Researcher: The target is a putative pre-16S rRNA nuclease from Candidatus Azambacteria: MKYLGIDYGEKRIGIAVSDDNGMIAFPHATIENISSTLAEIKKICDAEKPVQIVIGMPMLIGEVSPFMRTIRMFGDALARFVQIPVVYENEIFTTKMATRDGAKKNTLDQSSAALILQSWIDRNRKKE

The starting antibody Fv, numbered sequentially along each chain, is: VH: QVQLVQSGGGVVQPGRSLKLSCLASGYTFTSYHMNWVKQRPGRGLEWIGRINFARGATHYNQDFKDRFTISRDKSKNTLYLQMNSLRPEDTAVYYCARQVTTYFDDWGQGTLVTVSS VL: DIQMTQSPSTLSASVGDRVTITCKASENIIDQVSWYQQKPGKAPKLLIYGADTLHTGVPSRFSGSGSGTDFTLTISSLQPDDFATYYCGQSYDLPSTFGQGTKVEVK

The two are predicted to dock like this:
Amino acid sequence: MKYLGIDYGEKRIGIAVSDDNGMIAFPHATIENISSTLAEIKKICDAEKPVQIVIGMPMLIGEVSPFMRTIRMFGDALARFVQIPVVYENEIFTTKMATRDGAKKNTLDQSSAALILQSWIDRNRKKE
Amino acid sequence: QVQLVQSGGGVVQPGRSLKLSCLASGYTFTSYHMNWVKQRPGRGLEWIGRINFARGATHYNQDFKDRFTISRDKSKNTLYLQMNSLRPEDTAVYYCARQVTTYFDDWGQGTLVTVSS
Amino acid sequence: DIQMTQSPSTLSASVGDRVTITCKASENIIDQVSWYQQKPGKAPKLLIYGADTLHTGVPSRFSGSGSGTDFTLTISSLQPDDFATYYCGQSYDLPSTFGQGTKVEVK
Repeated sequence: MKYLGIDYGEKRIGIAVSDDNGMIAFPHATIENISSTLAEIKKICDAEKPVQIVIGMPMLIGEVSPFMRTIRMFGDALARFVQIPVVYENEIFTTKMATRDGAKKNTLDQSSAALILQSWIDRNRKKE
Repeated sequence: QVQLVQSGGGVVQPGRSLKLSCLASGYTFTSYHMNWVKQRPGRGLEWIGRINFARGATHYNQDFKDRFTISRDKSKNTLYLQMNSLRPEDTAVYYCARQVTTYFDDWGQGTLVTVSS
Repeated sequence: DIQMTQSPSTLSASVGDRVTITCKASENIIDQVSWYQQKPGKAPKLLIYGADTLHTGVPSRFSGSGSGTDFTLTISSLQPDDFATYYCGQSYDLPSTFGQGTKVEVK
């Protein structure tokens, strides 16, 4: 079973895909966060056929942020659009990296998506 | 508009089996996890398990996994709960619920199951 | 397993009162708490998800707050229709779990 991981950003979205057995996450792509974003993710879903999508959720102490609400709205819309279940993974369990501009930022986004997805895979497997 | 219509309940003797149904209308189930939730009289809500409607993969509360089976029929847009070896403590209202991401946004009307001698 | 602990179990209130119900998760669930209202003989009804987002059609007197492990449901001015049992729940992690419920009843 394959899984899809997403690192949602205001400008860019990092995407990761697991192997066929759902054991290891790999960086897949970085795409722009624009009006065609859901369609681009659907193309990846149609090709890779994941059974679960995992979206990173930033850890905040205190109140829920507007960015967290934006991520939830994105997740709800994505689930309906691609017809694949969506869940969230707390990013406190992933490697934290300094923000970088340009091409390094694109590489970090899909690598961060892989860390998010791998964190979820490891936790989900322990509960089986 | 989404409607979850439940059926299949009733009064049964201990040791018997019963199969509950949950029919969805107004959308296809394929993009959701579907859940079963138990509520004993005067008690709170207890999650039984869920199914990925598209793939058929299931997860169960350990308390139920030996006797209860969740299944679906995609062509009928219907979710099922098979309950075997019923006991008096299985007397409850049983709900199906649609899961959007991490919350249950729509619930069936509930099905009463009474297990008595 | 993530345990959800509600407080109080029962709350007596009058129309117009500000009502506060708390829910504590045994593990960090970010903002992934939901709140449900249930009236006798009826199915639960979603009020709030993501700790603070009102479900469609829910009156604005309902609000939610919190993150991490500590969450609150507030009714700013209790109405006759609000006498019911309230549950918090999480489906962030398996198994899905609910609080034991809070019955809000007429004082």

Modeller: All structures and binding effects described here are computed rather than measured.

Researcher: What does VH T101L + VH Y103A + VL D52S do?

Modeller: It gives a much poorer predicted binder. In the parent sequence, VH Thr101 and VH Tyr103 hydrogen-bond to target Asp76, while VL Asp52 forms salt bridges with target Arg69 and Arg72. The replacements give up those hydroxyls and that charge, which may explain why the mutant cannot be placed reliably.

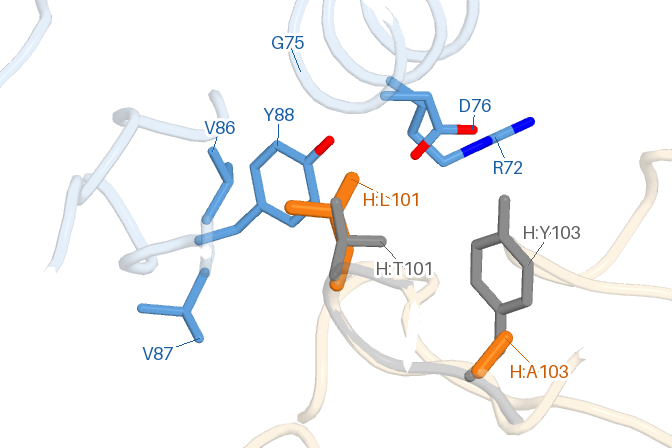
VH T101L + VH Y103A overlaid on the parent pose near target Asp76 and Tyr88, with old side chains gray, new ones orange and target residues blue. Dashes in these pictures mark polar contacts in a single prediction; the text counts only contacts that most of the models share.

Researcher: And VL D31Y alone?

Modeller: Predicted binding is far poorer. VL Asp31, in CDR-L1, pairs with target Arg72 and lies against target Val64 and Met68. Tyrosine is bulkier and cannot form the salt bridge. The mutant's pose is uncertain, so either difference could matter.

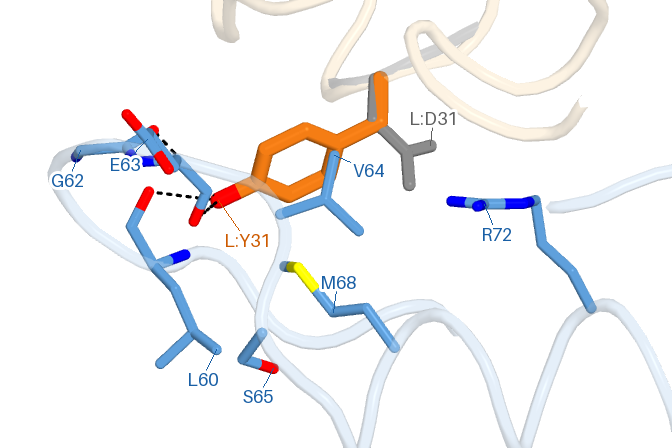
VL D31Y near target Val64, Met68 and Arg72.

Researcher: How does VH N52M + VL D31P + VL D52I fare?

Modeller: This is a much poorer predicted binder, with no dependable pose. VH Asn52 only grazes the target, but both VL aspartates pair with target Arg72. Leaving that arginine without its acidic partners is a plausible cause.

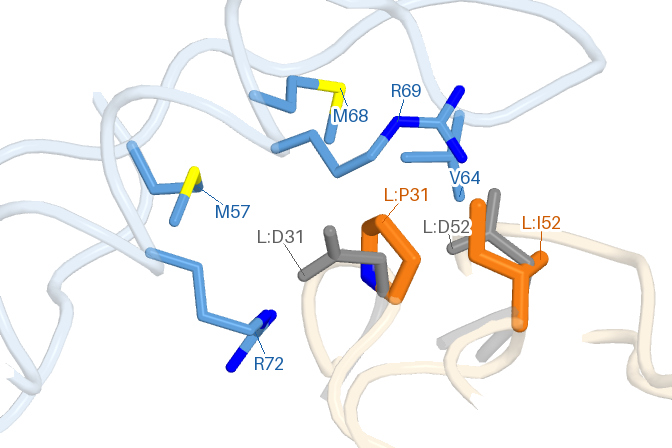
VL D31P + VL D52I near target Met68, Arg69 and Arg72.

Researcher: What about VL L94W?

Modeller: The mutant is a far better predicted binder and becomes the parent sequence. This CDR-L3 position keeps its backbone hydrogen bond to target Lys127, and the tryptophan now also rests against that lysine. A broad aromatic ring suits lysine's long hydrocarbon stem. Elsewhere, VH Thr102 and VL Gln32 replace VH Thr101 against target Tyr88.

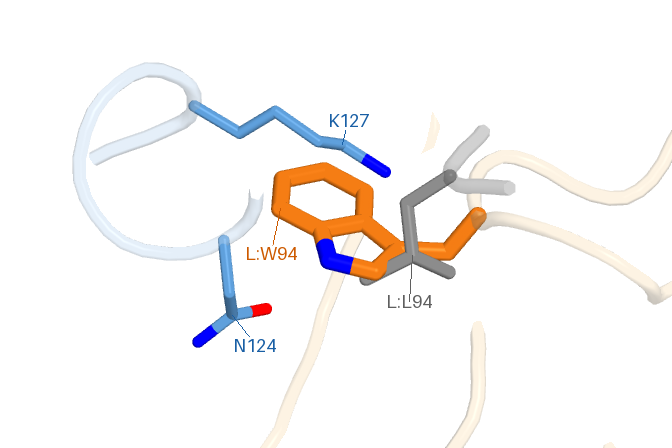
VL L94W beside target Asn124 and Lys127.

Researcher: What happens with VH Y27S + VH Y103S + VL D52Y?

Modeller: It comes out a much poorer predicted binder. VH position 27 has no stable target contact either way, while VH Ser103 loses the hydrogen bond to target Asp76. VL Tyr52 touches target Val64 and Arg69 but forfeits the salt bridges. VL Gly50 and VL Thr53 also release target Arg72, and a new bond from VH Thr102 apparently cannot compensate.

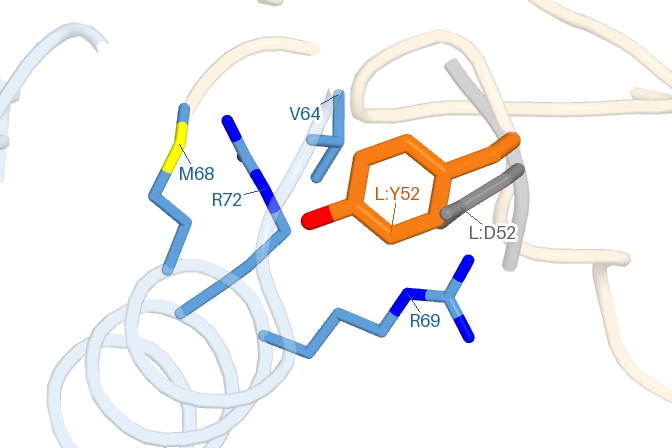
VL D52Y near target Val64, Arg69 and Arg72.

Researcher: How about VH Y32Q + VH N52W + VH V100I?

Modeller: Together they make a better predicted binder, which takes over as the parent sequence. All replace residues that scarcely reach the target. VH Gln32 meets target Ala79 and Pro85, and VH Ile100 leans on target Asp76 and Arg80. VH Trp52 covers the nonpolar patch of target Val51, Ile84 and Pro85 and hydrogen-bonds to the backbone of target Gln83. Fuller surface coverage probably helps, though no mutation is isolated.

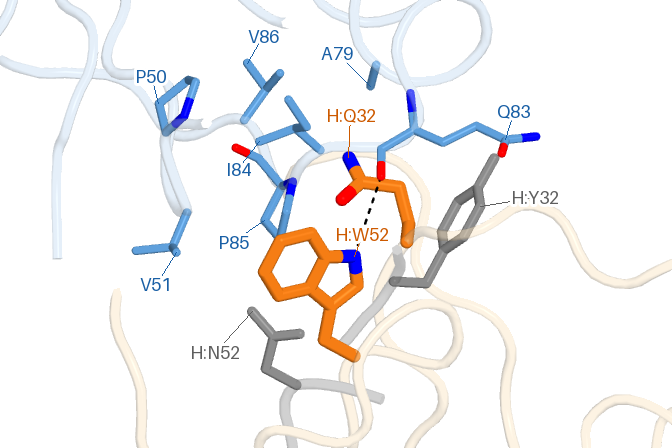
VH N52W + VH Y32Q near target Val51, Ala79, Gln83, Ile84 and Pro85.

Researcher: And VL N28T + VL T53S + VL Y92V?

Modeller: The result is a far poorer predicted binder. VL position 28 stays peripheral, and VL Ser53 preserves the hydrogen bond to target Arg72. The visible difference is at target Arg123: VL Val92 loses the contact tyrosine made, and VL Asp93 loses its salt bridge there. The ring may help position that arginine.

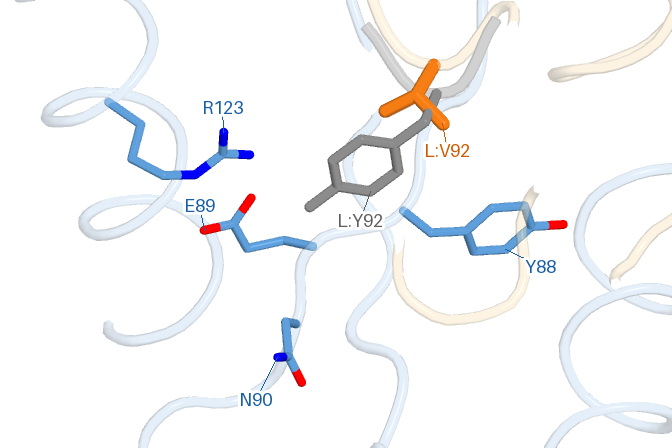
VL Y92V near target Tyr88, Asn90 and Arg123.

Researcher: What comes of VH T101E + VL I30G + VL D93E?

Modeller: A much poorer predicted binder, in a shifted pose. VH Glu101 trades the hydrogen bond to target Asp76 for a salt bridge with target Arg72. VL Gly30 vacates the surface isoleucine covers around target Met57, Met59 and Tyr88, and VL Glu93 holds target Arg123 but not Lys127. VH Trp52 also loses part of its grip. New hydrogen bonds to target Tyr88 and Asn90 seem insufficient to offset this.

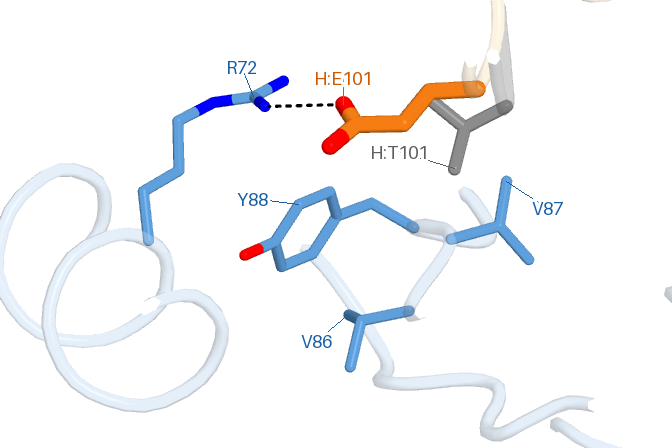
VH T101E near target Arg72 and Tyr88, with the parent overlaid on the mutant's pose.

Researcher: What does VH Y103M + VL I30M + VL D31P give?

Modeller: Binding is predicted to be far poorer, and the pose is unresolved. The mutations remove a hydrogen bond to target Asp76 and a salt bridge to target Arg72, and replace branched VL Ile30 with a flexible chain. Their separate costs are unknown.

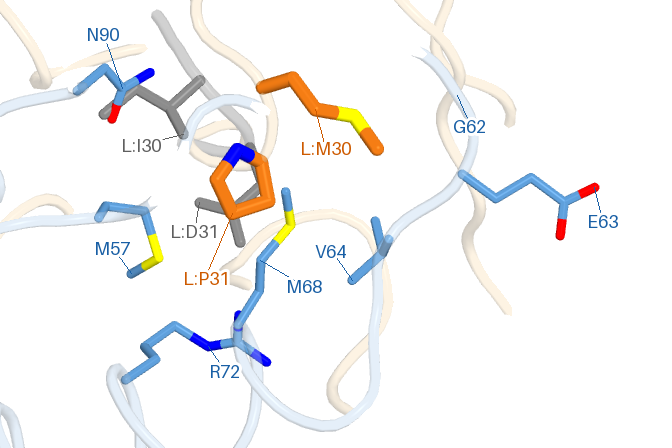
VL I30M + VL D31P near target Met57, Met68, Arg72 and Asn90.

Researcher: How does VH S31G + VL N28V + VL Y49N compare?

Modeller: It is a better predicted binder and is carried forward. VH Gly31 makes a backbone hydrogen bond to target Gln83, which serine simply lay against. VL Val28 gains a nonpolar contact with target Met59, while VL position 49 remains marginal. VL Ser67, in the framework, also settles against the target loop at Leu60 and Gly62. Any of these could contribute.

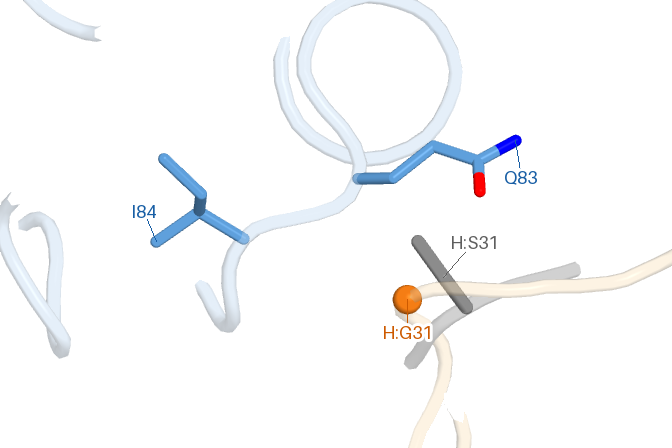
VH S31G beside target Gln83 and Ile84.

Researcher: What does VL D31Y do in this parent sequence?

Modeller: It makes a poorer predicted binder. The tyrosine lies against target Val64 and Met68 and hydrogen-bonds to the backbone of target Gly62. However, the salt bridge to target Arg72 disappears, as does VL Gly50's bond to it. Since this mutation loses in both backgrounds, the small acid appears to suit the site better than a ring.

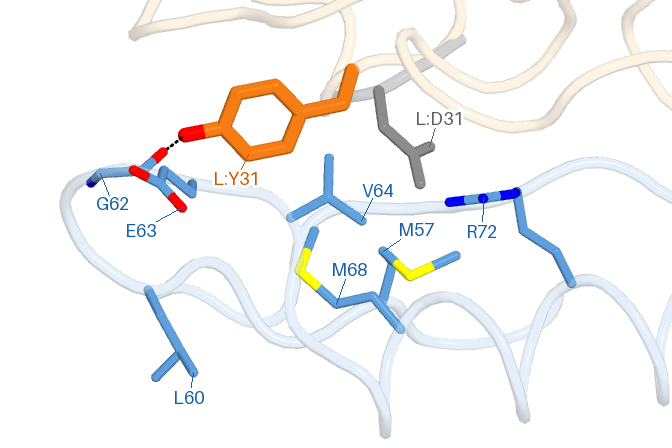
VL D31Y near target Gly62, Val64, Met68 and Arg72.

Researcher: And VH R55Y + VL I30Y + VL G50D?

Modeller: That mutant is a much poorer predicted binder, without a trustworthy pose. VH Arg55 is peripheral, but VL Ile30 is closely surrounded and VL Gly50 bonds to target Arg72 through its backbone. Larger side chains may crowd those VL sites, even an acid near the arginine.

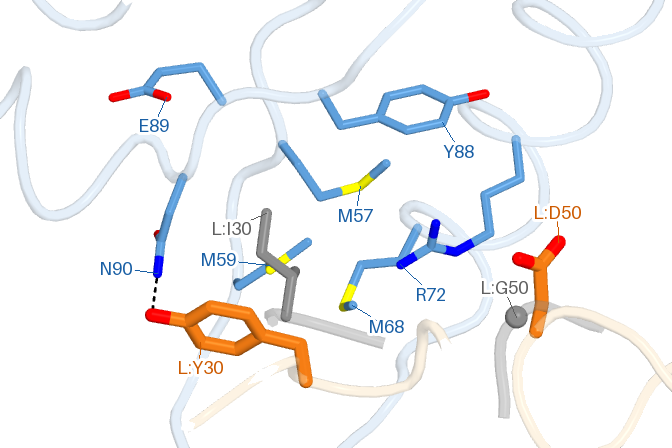
VL I30Y + VL G50D near target Met57, Arg72 and Tyr88.

Researcher: What about VH R55W by itself?

Modeller: Predicted binding is essentially unchanged, so the parent sequence stays. The arginine only brushes target Lys49, Pro50 and Val51, and tryptophan finds no lasting contact. A large ring seems to add little where it does not engage the surface.

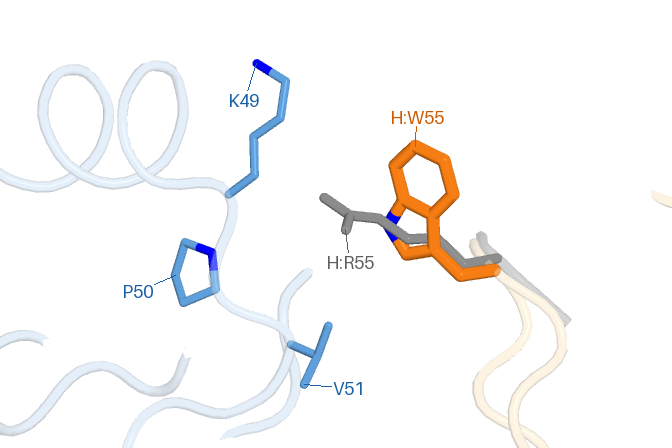
VH R55W near target Lys49, Pro50 and Val51.

Researcher: How does VH W52Y + VH T101Y + VL G50Y turn out?

Modeller: It is a far poorer predicted binder. VH Tyr52 keeps only target Pro85 from tryptophan's patch. VH Tyr101 and VL Tyr50 both reach target Asp76, but VH Ile100 and VH Tyr103 lose their hold on it, and the VL backbone bond to target Arg72 goes. The added rings seem to displace existing contacts.

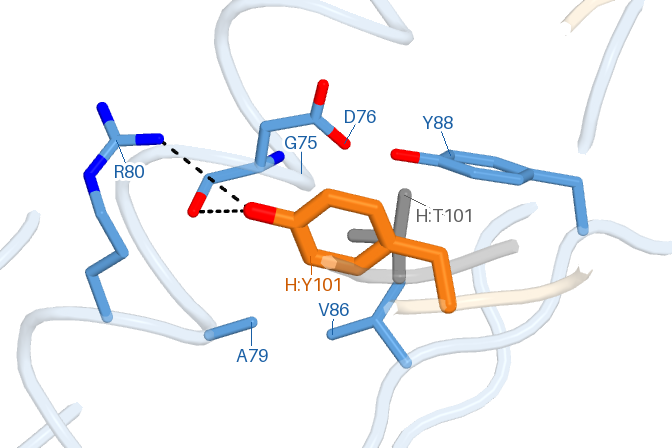
VH T101Y near target Asp76, Ala79 and Arg80.

Researcher: And VL I30F?

Modeller: This single mutation yields a much poorer predicted binder. Isoleucine nestles among target Met57, Met59, Tyr88, Glu89 and Asn90, whereas phenylalanine retains only Met59 and Asn90. Both are hydrophobic, so shape is the likely issue, with a flat ring fitting less well than a compact, branched chain.

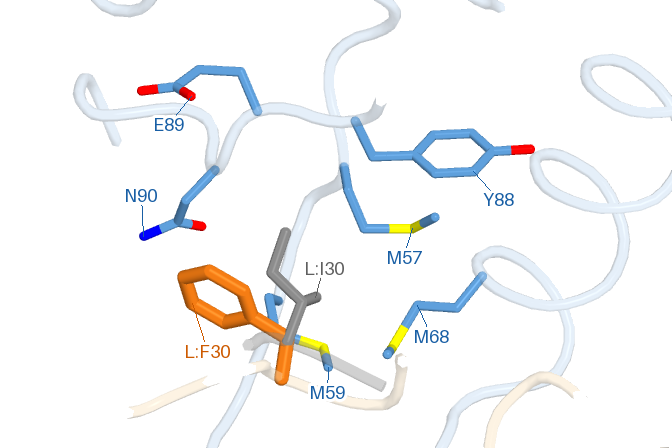
VL I30F near target Met57, Met59, Tyr88 and Asn90.

Researcher: What does VH H33F change?

Modeller: It is neither a better nor a poorer predicted binder, and is not kept. Either ring rests on target Pro85, suggesting that histidine's polarity is dispensable. VH Gln32 gains a hydrogen bond to the backbone of target Ile84, without evident benefit.

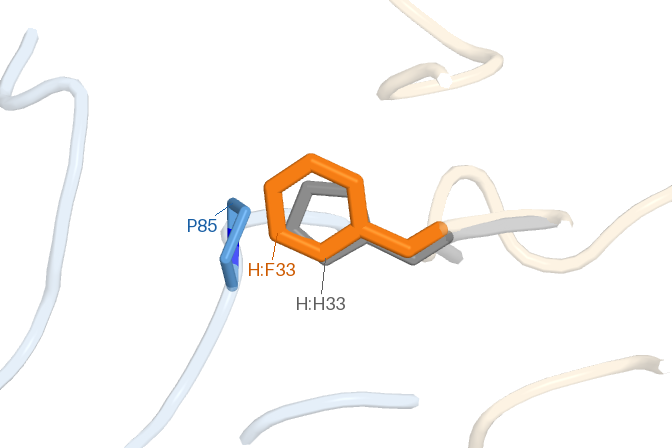
VH H33F beside target Pro85.

Researcher: Which design is best overall?

Modeller: The one carrying VH S31G + VH Y32Q + VH N52W + VH V100I + VL N28V + VL Y49N + VL L94W. It is a far better predicted binder than the start, with a confidently modelled interface.

Its sequence is: VH: QVQLVQSGGGVVQPGRSLKLSCLASGYTFTGQHMNWVKQRPGRGLEWIGRIWFARGATHYNQDFKDRFTISRDKSKNTLYLQMNSLRPEDTAVYYCARQITTYFDDWGQGTLVTVSS VL: DIQMTQSPSTLSASVGDRVTITCKASEVIIDQVSWYQQKPGKAPKLLINGADTLHTGVPSRFSGSGSGTDFTLTISSLQPDDFATYYCGQSYDWPSTFGQGTKVEVK

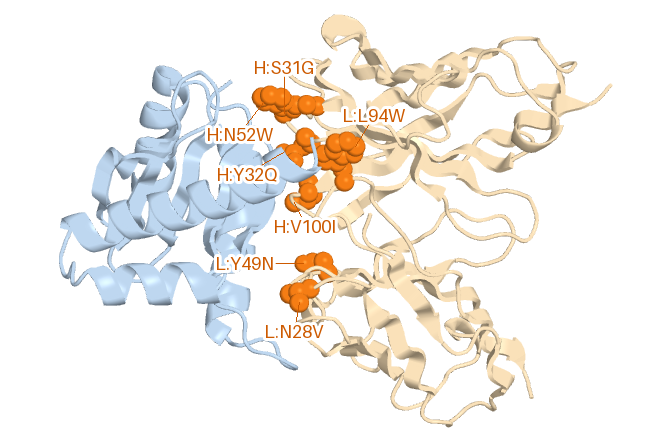
The final complex, with the target pale blue, the binder pale orange and side chains that differ from the start as orange spheres.

Researcher: What does this target want from a binder?

Modeller: The predictions favor acids at VL 31 and VL 52 facing target Arg72 and Arg69, and another at VL 93 for target Arg123 and Lys127. They also favor the hydroxyls of VH Thr101 and VH Tyr103 at target Asp76. Of these positions, only VL 31 is changed on its own.

Around that polar core, they favor branched isoleucine at VL 30 and tryptophan at VL 94, against target Lys127. With support only from combined mutations, they favor tryptophan at VH 52, isoleucine at VH 100, glycine at VH 31 and VL 50, valine at VL 28 and tyrosine at VL 92. VH 33 accepts either ring tried, and tryptophan at VH 55 gains nothing.

The changes to avoid, by these predictions, are stripping acids from around target Arg72, removing the hydrogen bonds to target Asp76, and putting aromatic rings at VL 30 or VL 31.